# An antibody Fv against Burkholderia ambifaria acylphosphatase

Target acylphosphatase: MSRNELDERIETYYVRVRGVVQGVGFRHATVREAHALKLRGWVANLEDGSVEAMIQGPGAQIDRMLAWLRHGPPAARVTEVTFEERLIERRFDRFQQQ

Starting Fv: VH: QVQLQESGPGLVKPSETLSLTCTVSGFSVSDYDSHWVRQAPGKGLEWLGVINYDGNTYYNTPFTSRLTISVDTSKNQFSLKLSSVTAADTAVYYCARTRISRIMHWGQGTLVTVSS VL: EIVLTQSPDFQSVTPKEKVTITCRASQSVEQLLHWYQQKPDQSPKLLIKHINKLESGIPSRFSGSGSGTDFTLTINSLEAEDAATYYCQQGLNPPFTFGQGTKLEIK

Predicted starting complex, target first:
């Protein structure tokens, strides 16, 4: 089956990750995973100890990223992942730590 | 344009193997997780199992000894085999694709009757 | 295995009434709780994803609420076409599970 037969759309999700997720390499690992999945967007720490991210790409890669975020790097202890689709026209050109 | 279509025999004899194929279009089976769900007549929905995009499988506990889910990426198909069937396996069988843990796309469903 | 228990099993309802259906999970399913509508002789159709996000094309009279273990599907002004069986589904951990279903009929 050729890729031209696929109905692929670029989706954007805002994600919040809670738990022991700061100071454990979470943002760096998130950037590496996003690059491996060819996703665009960003990841940042929040003052309440959580991590937030914007992830943008095809649905298959979004699903894989959300599954990965439920675990994070080995030192992390993720207790909750929440997410919300954002209907935006902006296209990110890379995935960066902020 | 995502579509899933079940195919296979509608009648299977007791003790034999129920075998179904799901042909998909609008996505690649190598990109998404592929599920089977069934519904006995007049009953609720029962999740049978999944083959993940990476080829790993997970089967619902009552079926772990009898169920095999497989994929053929060259044909963009995935399949169900359920061995040693009884009348209790009579059901409408659906193939399905999930997004973020929810079933967004269902096949049309195919009734399989287990009867001598 | 996460067990989902719906209530009621069956309800006979009048058009224009508000209808609520509940789903209780045996353990937290976080936001990974979804609702489906199934009409006779049809495949189930996704109504609400992630507790309270309405699927595209679904009328605004449908809404979802809840958190953790207790969830509600609401139909604010029932229409005759809403006669169907409704299922909740959790997607947090395999095996994925469905509630036993709630059948709505029109009086």

The site spanned a helix, from Gly59 to Arg70, and neighbouring strands carrying Glu11, Tyr13 and Phe83. The heavy chain covered much of the helix and reached the strands through CDR-H3, while the light chain met Phe83 and Arg70. Antibody residues carry H: or L: and are numbered sequentially along each chain; target residues have no prefix. All structures and binding effects here were computed, and none was measured.

## CDR-H1 and the base of CDR-H3

With phenylalanine in place of H:Tyr32, predicted binding appeared greatly diminished relative to the starting Fv. The tyrosine had rested against Gly59 and Ala60 and hydrogen-bonded to the Ala60 backbone, whereas the variant could not be placed reliably on the target. Since phenylalanine lacks only the hydroxyl, that bond probably helped seat the loop on the helix.

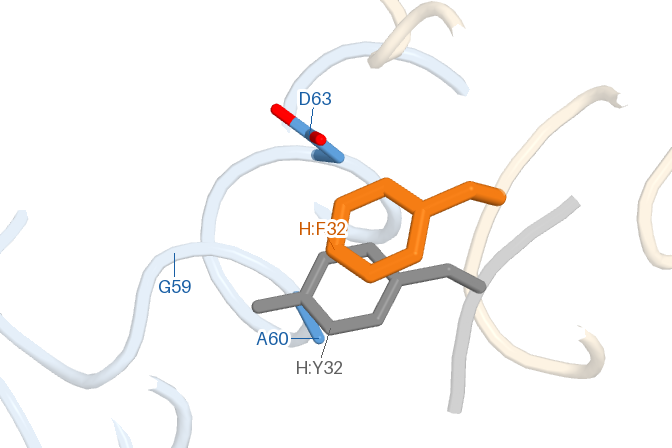
Phenylalanine (orange) in place of H:Tyr32 (gray), with target residues Gly59, Ala60 and Asp63 in blue. In every panel, a dashed line is a polar contact in that particular model; a bond that most other predictions lack is treated as absent in the text.

Judged against the starting Fv, tyrosine in place of H:Phe27 together with alanine in place of H:Met104 conferred improved predicted binding, and this design became the current lead. H:Phe27 had only grazed Leu6, and neither the methionine nor the new residues held a lasting contact with the target. The contacts did not explain the gain, nor could this design alone apportion it.

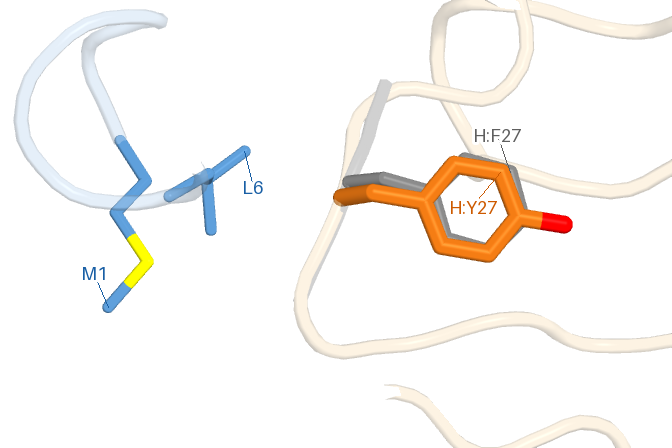
Tyrosine in place of H:Phe27, with Met1 and Leu6.

Following a return to phenylalanine in place of H:Tyr27, the target was predicted to be bound worse than by the current lead. Neither ring engaged the target steadily, but the backbone hydrogen bond between H:Asp31 and Arg64 disappeared. Because H:Ala104 stayed, this comparison isolated a benefit of the tyrosine, perhaps through the shape of CDR-H1. H:Tyr27 was kept.

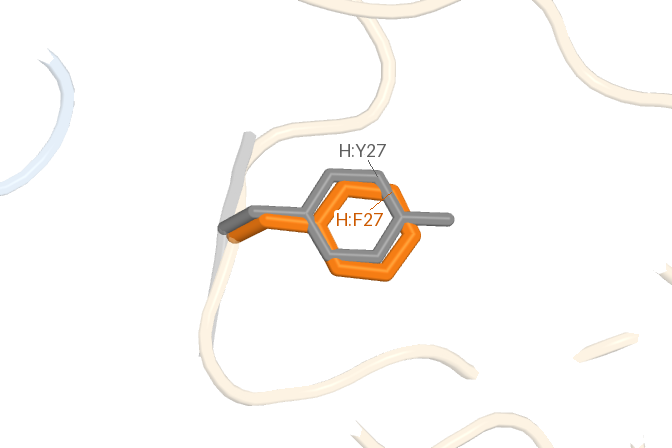
Phenylalanine in place of H:Tyr27, with the earlier binder laid onto the new pose and no target residue close enough to draw.

## CDR-L3 and CDR-H3

The binder bearing leucine in place of L:Pro94 outperformed the current lead in predicted binding, and the substitution was carried forward. Neither residue made a persistent target contact. Replacing proline frees the backbone, which may have let CDR-L3 settle differently, but the contacts offered no explanation.

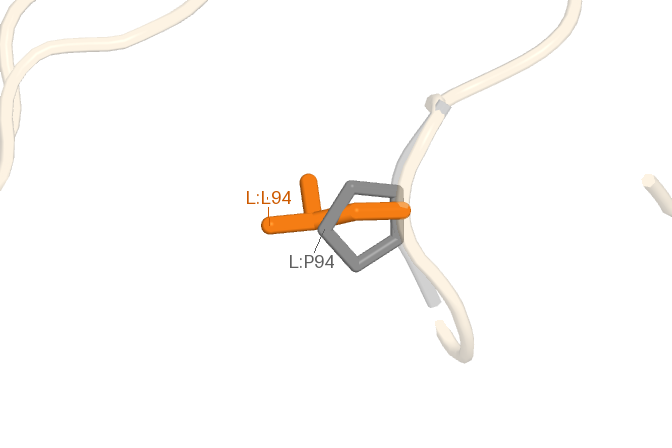
Leucine in place of L:Pro94, with no target residue near enough to show.

Benchmarked against the current lead, the design with tyrosine in place of H:Arg102 ranked higher for predicted binding and took over as lead. Neither side chain held on to the target, but a salt bridge appeared elsewhere, between L:Lys53 and Glu84. The benefit may therefore have been indirect, with a change in CDR-H3 adjusting how the light chain met the strand.

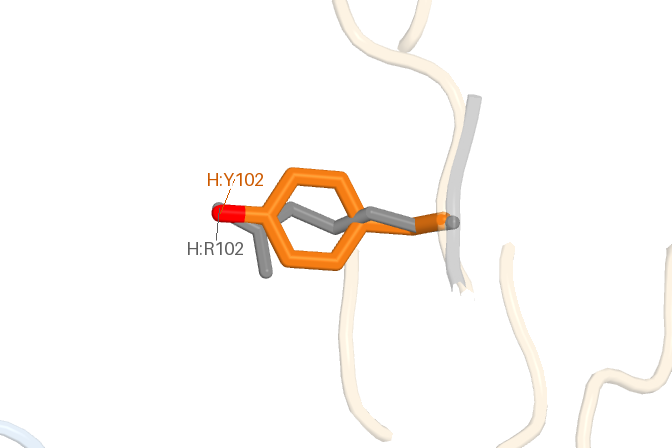
Tyrosine in place of H:Arg102, with no target residue within drawing range.

## Around Arg64, Arg70 and Phe83

With serine in place of H:Asp31 and aspartate in place of L:Leu32, modelled binding appeared sharply diminished. The serine kept the backbone hydrogen bond to Arg64 and removed a negative charge close to Glu8. The new light-chain aspartate formed a salt bridge with Arg70, but the leucine's packing against Phe83 was gone. Trading a hydrophobic contact for a charge beside an aromatic ring seemed the likelier cost, although neither substitution was tested alone.

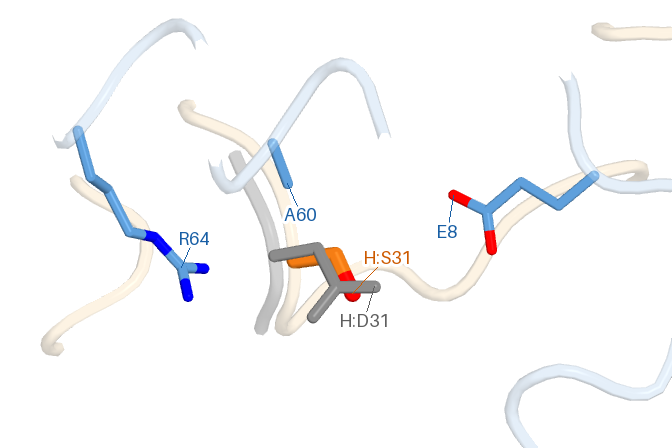
Serine in place of H:Asp31, with Glu8, Ala60 and Arg64.

Judged against the current lead, arginine in place of L:Glu30 conferred weaker predicted binding. The glutamate had formed a salt bridge with Arg70; the arginine instead hydrogen-bonded to the Thr79 backbone. That bond apparently could not make up for losing the charge pair and bringing a positive side chain into the neighbourhood of Arg70.

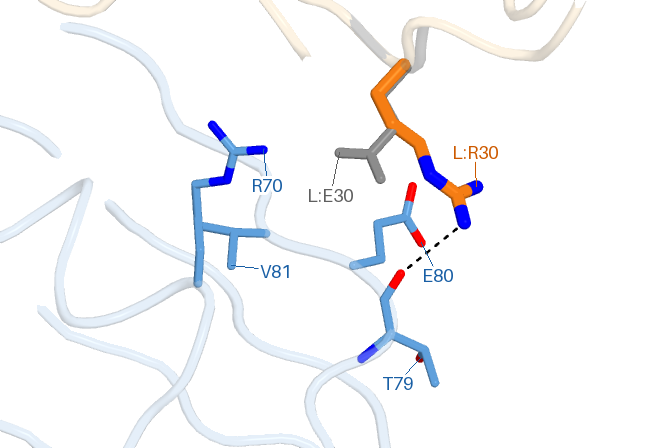
Arginine in place of L:Glu30, with Arg70, Thr79, Glu80 and Val81.

## The acidic patch and the adjoining hydrophobic surface

Following the introduction of phenylalanine in place of H:Arg99, the target was expected to be bound far worse than by the current lead. The arginine had formed salt bridges with Glu11 and Asp63 while lying against Gly59 and Asp63. No dependable binding geometry emerged for the variant, presumably because a nonpolar ring offers these carboxylates neither a countercharge nor hydrogen bonds.

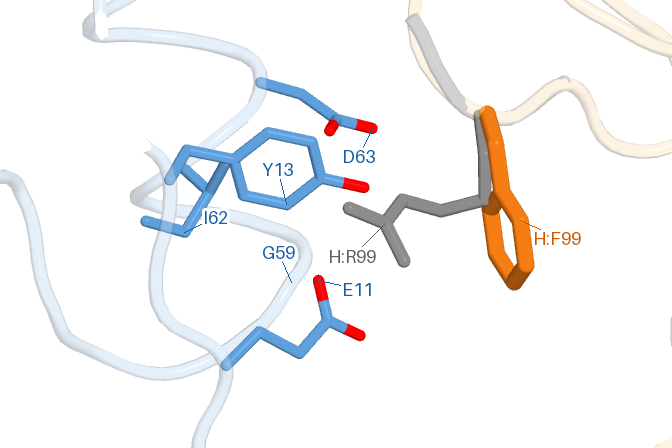
Phenylalanine in place of H:Arg99, laid onto the earlier design's pose, with Glu11, Tyr13, Gly59, Ile62 and Asp63.

The binder bearing phenylalanine in place of L:Leu32 underperformed the current lead in computed binding. Both side chains packed against Phe83, so no lost contact accounted for the drop. Leucine may simply have fitted the space better than a larger, more rigid ring.

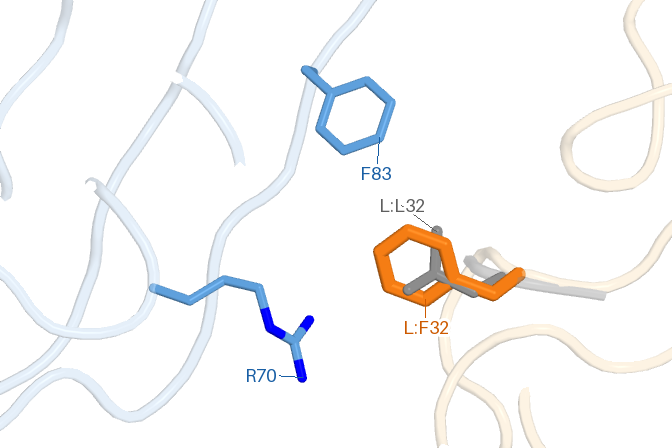
Phenylalanine in place of L:Leu32, with Arg70 and Phe83.

Benchmarked against the current lead, the design with asparagine in place of H:Ile100 ranked far lower for predicted binding. The isoleucine had nestled among Tyr13, Leu66 and Phe83, with a backbone hydrogen bond to Asp63, whereas the variant's position on the target was uncertain. Asparagine is similar in size, but its amide is costly to strip of water and probably suited this hydrophobic surface poorly.

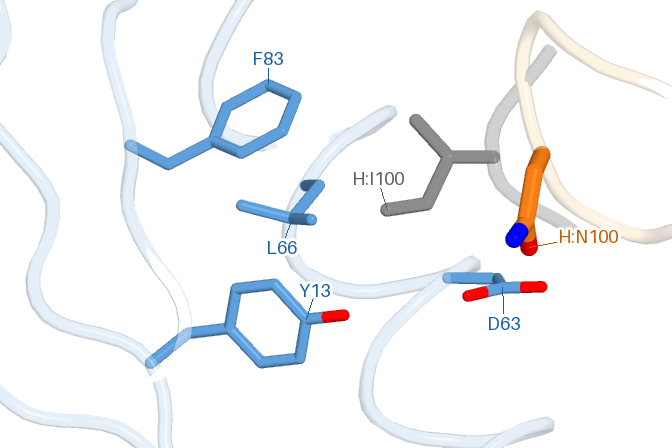
Asparagine in place of H:Ile100, superposed on the earlier design's pose, with Tyr13, Asp63, Leu66 and Phe83.

In the presence of lysine in place of H:Thr98, predicted binding appeared essentially unaffected, and the current lead kept its threonine. Both residues merely brushed Asp63. The lysine formed no salt bridge, which suggested that a positive charge gains little just by being near an acidic patch.

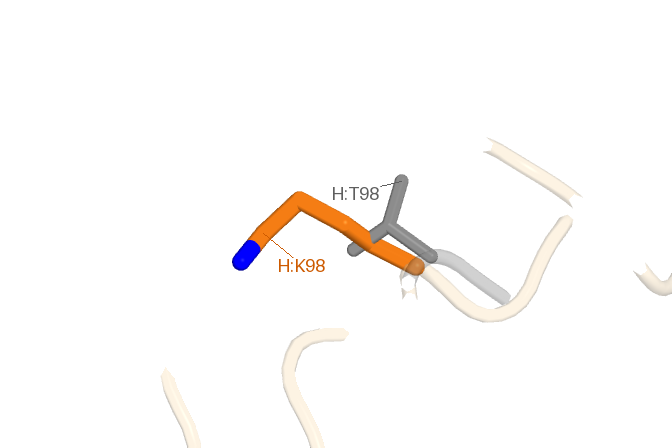
Lysine in place of H:Thr98, with no target residue close enough to draw.

## CDR-L1 and the heavy-chain loops along the helix

Judged against the current lead, leucine in place of L:Glu30 combined with aspartate in place of L:Leu32 conferred much weaker predicted binding. The new leucine lay against Arg70, Val78 and Thr79, while the aspartate packed against Arg70 and took over the salt bridge, leaving Phe83 without its contact from L:32.

The Fv also shifted. H:Tyr53 gained packing against Ala60 and Gln61, and L:Gln31 against Glu80, but H:Asp31 lost its backbone bond to Arg64, and H:Tyr32 lost both its packing and its hydrogen bond at Ala60. The new contacts apparently did not repay those surrendered. Both designs containing L:Asp32 fared badly, which cast suspicion on it without isolating it.

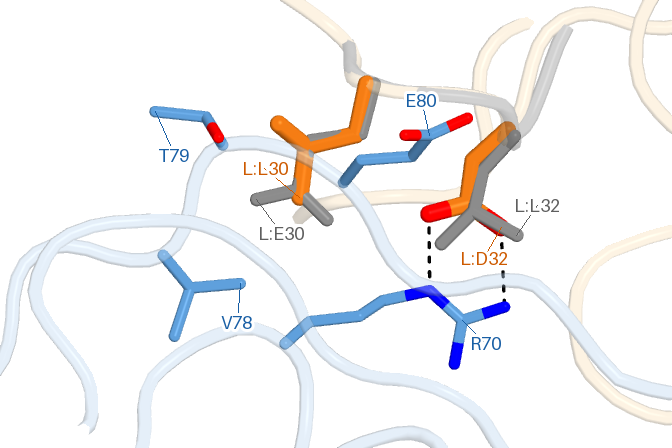
Leucine in place of L:Glu30 and aspartate in place of L:Leu32, with the earlier binder laid onto the new pose beside Arg70, Val78, Thr79 and Glu80.

Following the introduction of glutamine in place of H:Asp31 and isoleucine in place of L:Gln31, the target was predicted to be bound far less well than by the current lead. H:Asp31 had made its backbone bond to Arg64, and L:Gln31 had both leaned on Phe83 and hydrogen-bonded to its backbone. The variant gave no trustworthy model of the complex. Isoleucine's side chain cannot make that bond to Phe83, a plausible cause, though the heavy-chain substitution may have contributed.

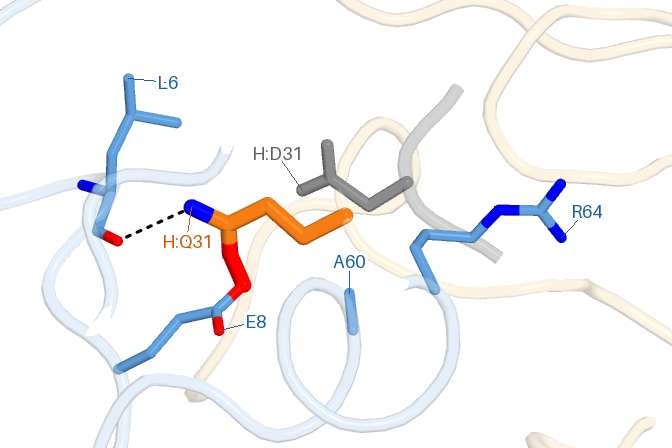
Glutamine in place of H:Asp31, with Leu6, Glu8, Ala60 and Arg64.

The binder bearing proline in place of H:Tyr32 fell far short of the current lead in modelled binding. Proline kept none of the tyrosine's contacts with Gly59 and Ala60, and the salt bridge between L:Lys53 and Glu84 was also lost. As with phenylalanine here, the missing hydroxyl may have mattered, now compounded by loss of the aromatic ring and a constrained backbone.

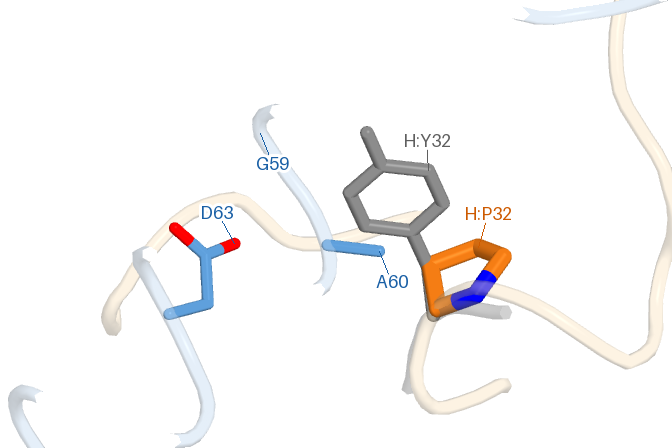
Proline in place of H:Tyr32, with Gly59, Ala60 and Asp63.

Benchmarked against the current lead, the design with histidine in place of H:Arg99 ranked far lower for computed binding. Where arginine had bridged Glu11 and Asp63, the variant found no convincing placement. Histidine is shorter and mostly uncharged at neutral pH, so, like phenylalanine, it probably lacked the reach and charge to serve both carboxylates.

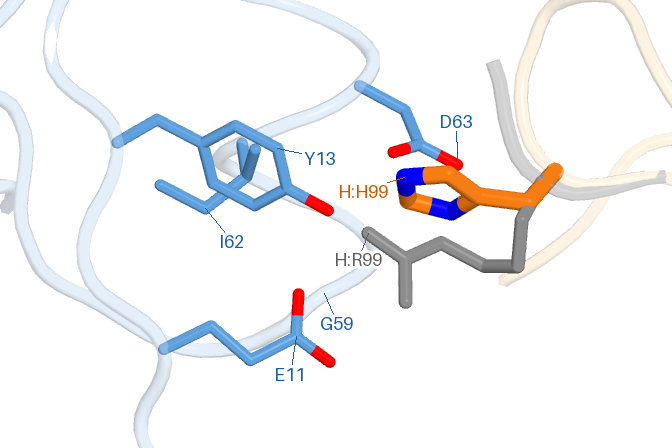
Histidine in place of H:Arg99, laid onto the earlier design's pose, with Glu11, Tyr13, Gly59, Ile62 and Asp63.

## The interface as a whole

The best design carried H:Tyr27, H:Tyr102, H:Ala104 and L:Leu94, and its predicted binding was far better than that of the starting Fv, with a confidently modelled interface.

Final Fv: VH: QVQLQESGPGLVKPSETLSLTCTVSGYSVSDYDSHWVRQAPGKGLEWLGVINYDGNTYYNTPFTSRLTISVDTSKNQFSLKLSSVTAADTAVYYCARTRISYIAHWGQGTLVTVSS VL: EIVLTQSPDFQSVTPKEKVTITCRASQSVEQLLHWYQQKPDQSPKLLIKHINKLESGIPSRFSGSGSGTDFTLTINSLEAEDAATYYCQQGLNLPFTFGQGTKLEIK

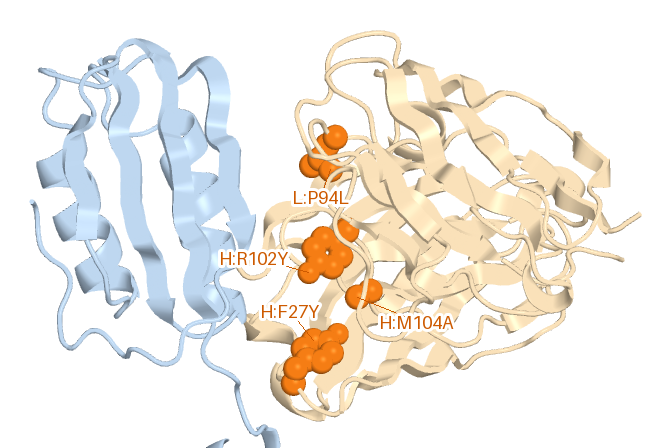
The final complex, with the target pale blue, the binder pale orange and side chains that differ from the start as orange spheres.

The predictions favored keeping the direct contacts and seeking gains around them, since every retained substitution lay at a position without steady target contact. On the heavy chain, they favored tyrosine at H:32 for Gly59 and Ala60, a long positive side chain at H:99 for Glu11 and Asp63, and a hydrophobic one at H:100 for Tyr13, Leu66 and Phe83. On the light chain, they favored an acid at L:30 for Arg70, leucine at L:32 against Phe83 and, less certainly, a hydrogen-bonding glutamine at L:31. H:Asp31 and H:Tyr53 at Arg64, L:His50 at Phe83 and L:Lys53 at Glu84 completed the interface, though none was varied alone.

The predictions argued against removing the H:32 hydroxyl, neutralizing H:99, reversing the charge at L:30, enlarging L:32, or replacing the aliphatic side chains around Phe83 with polar ones.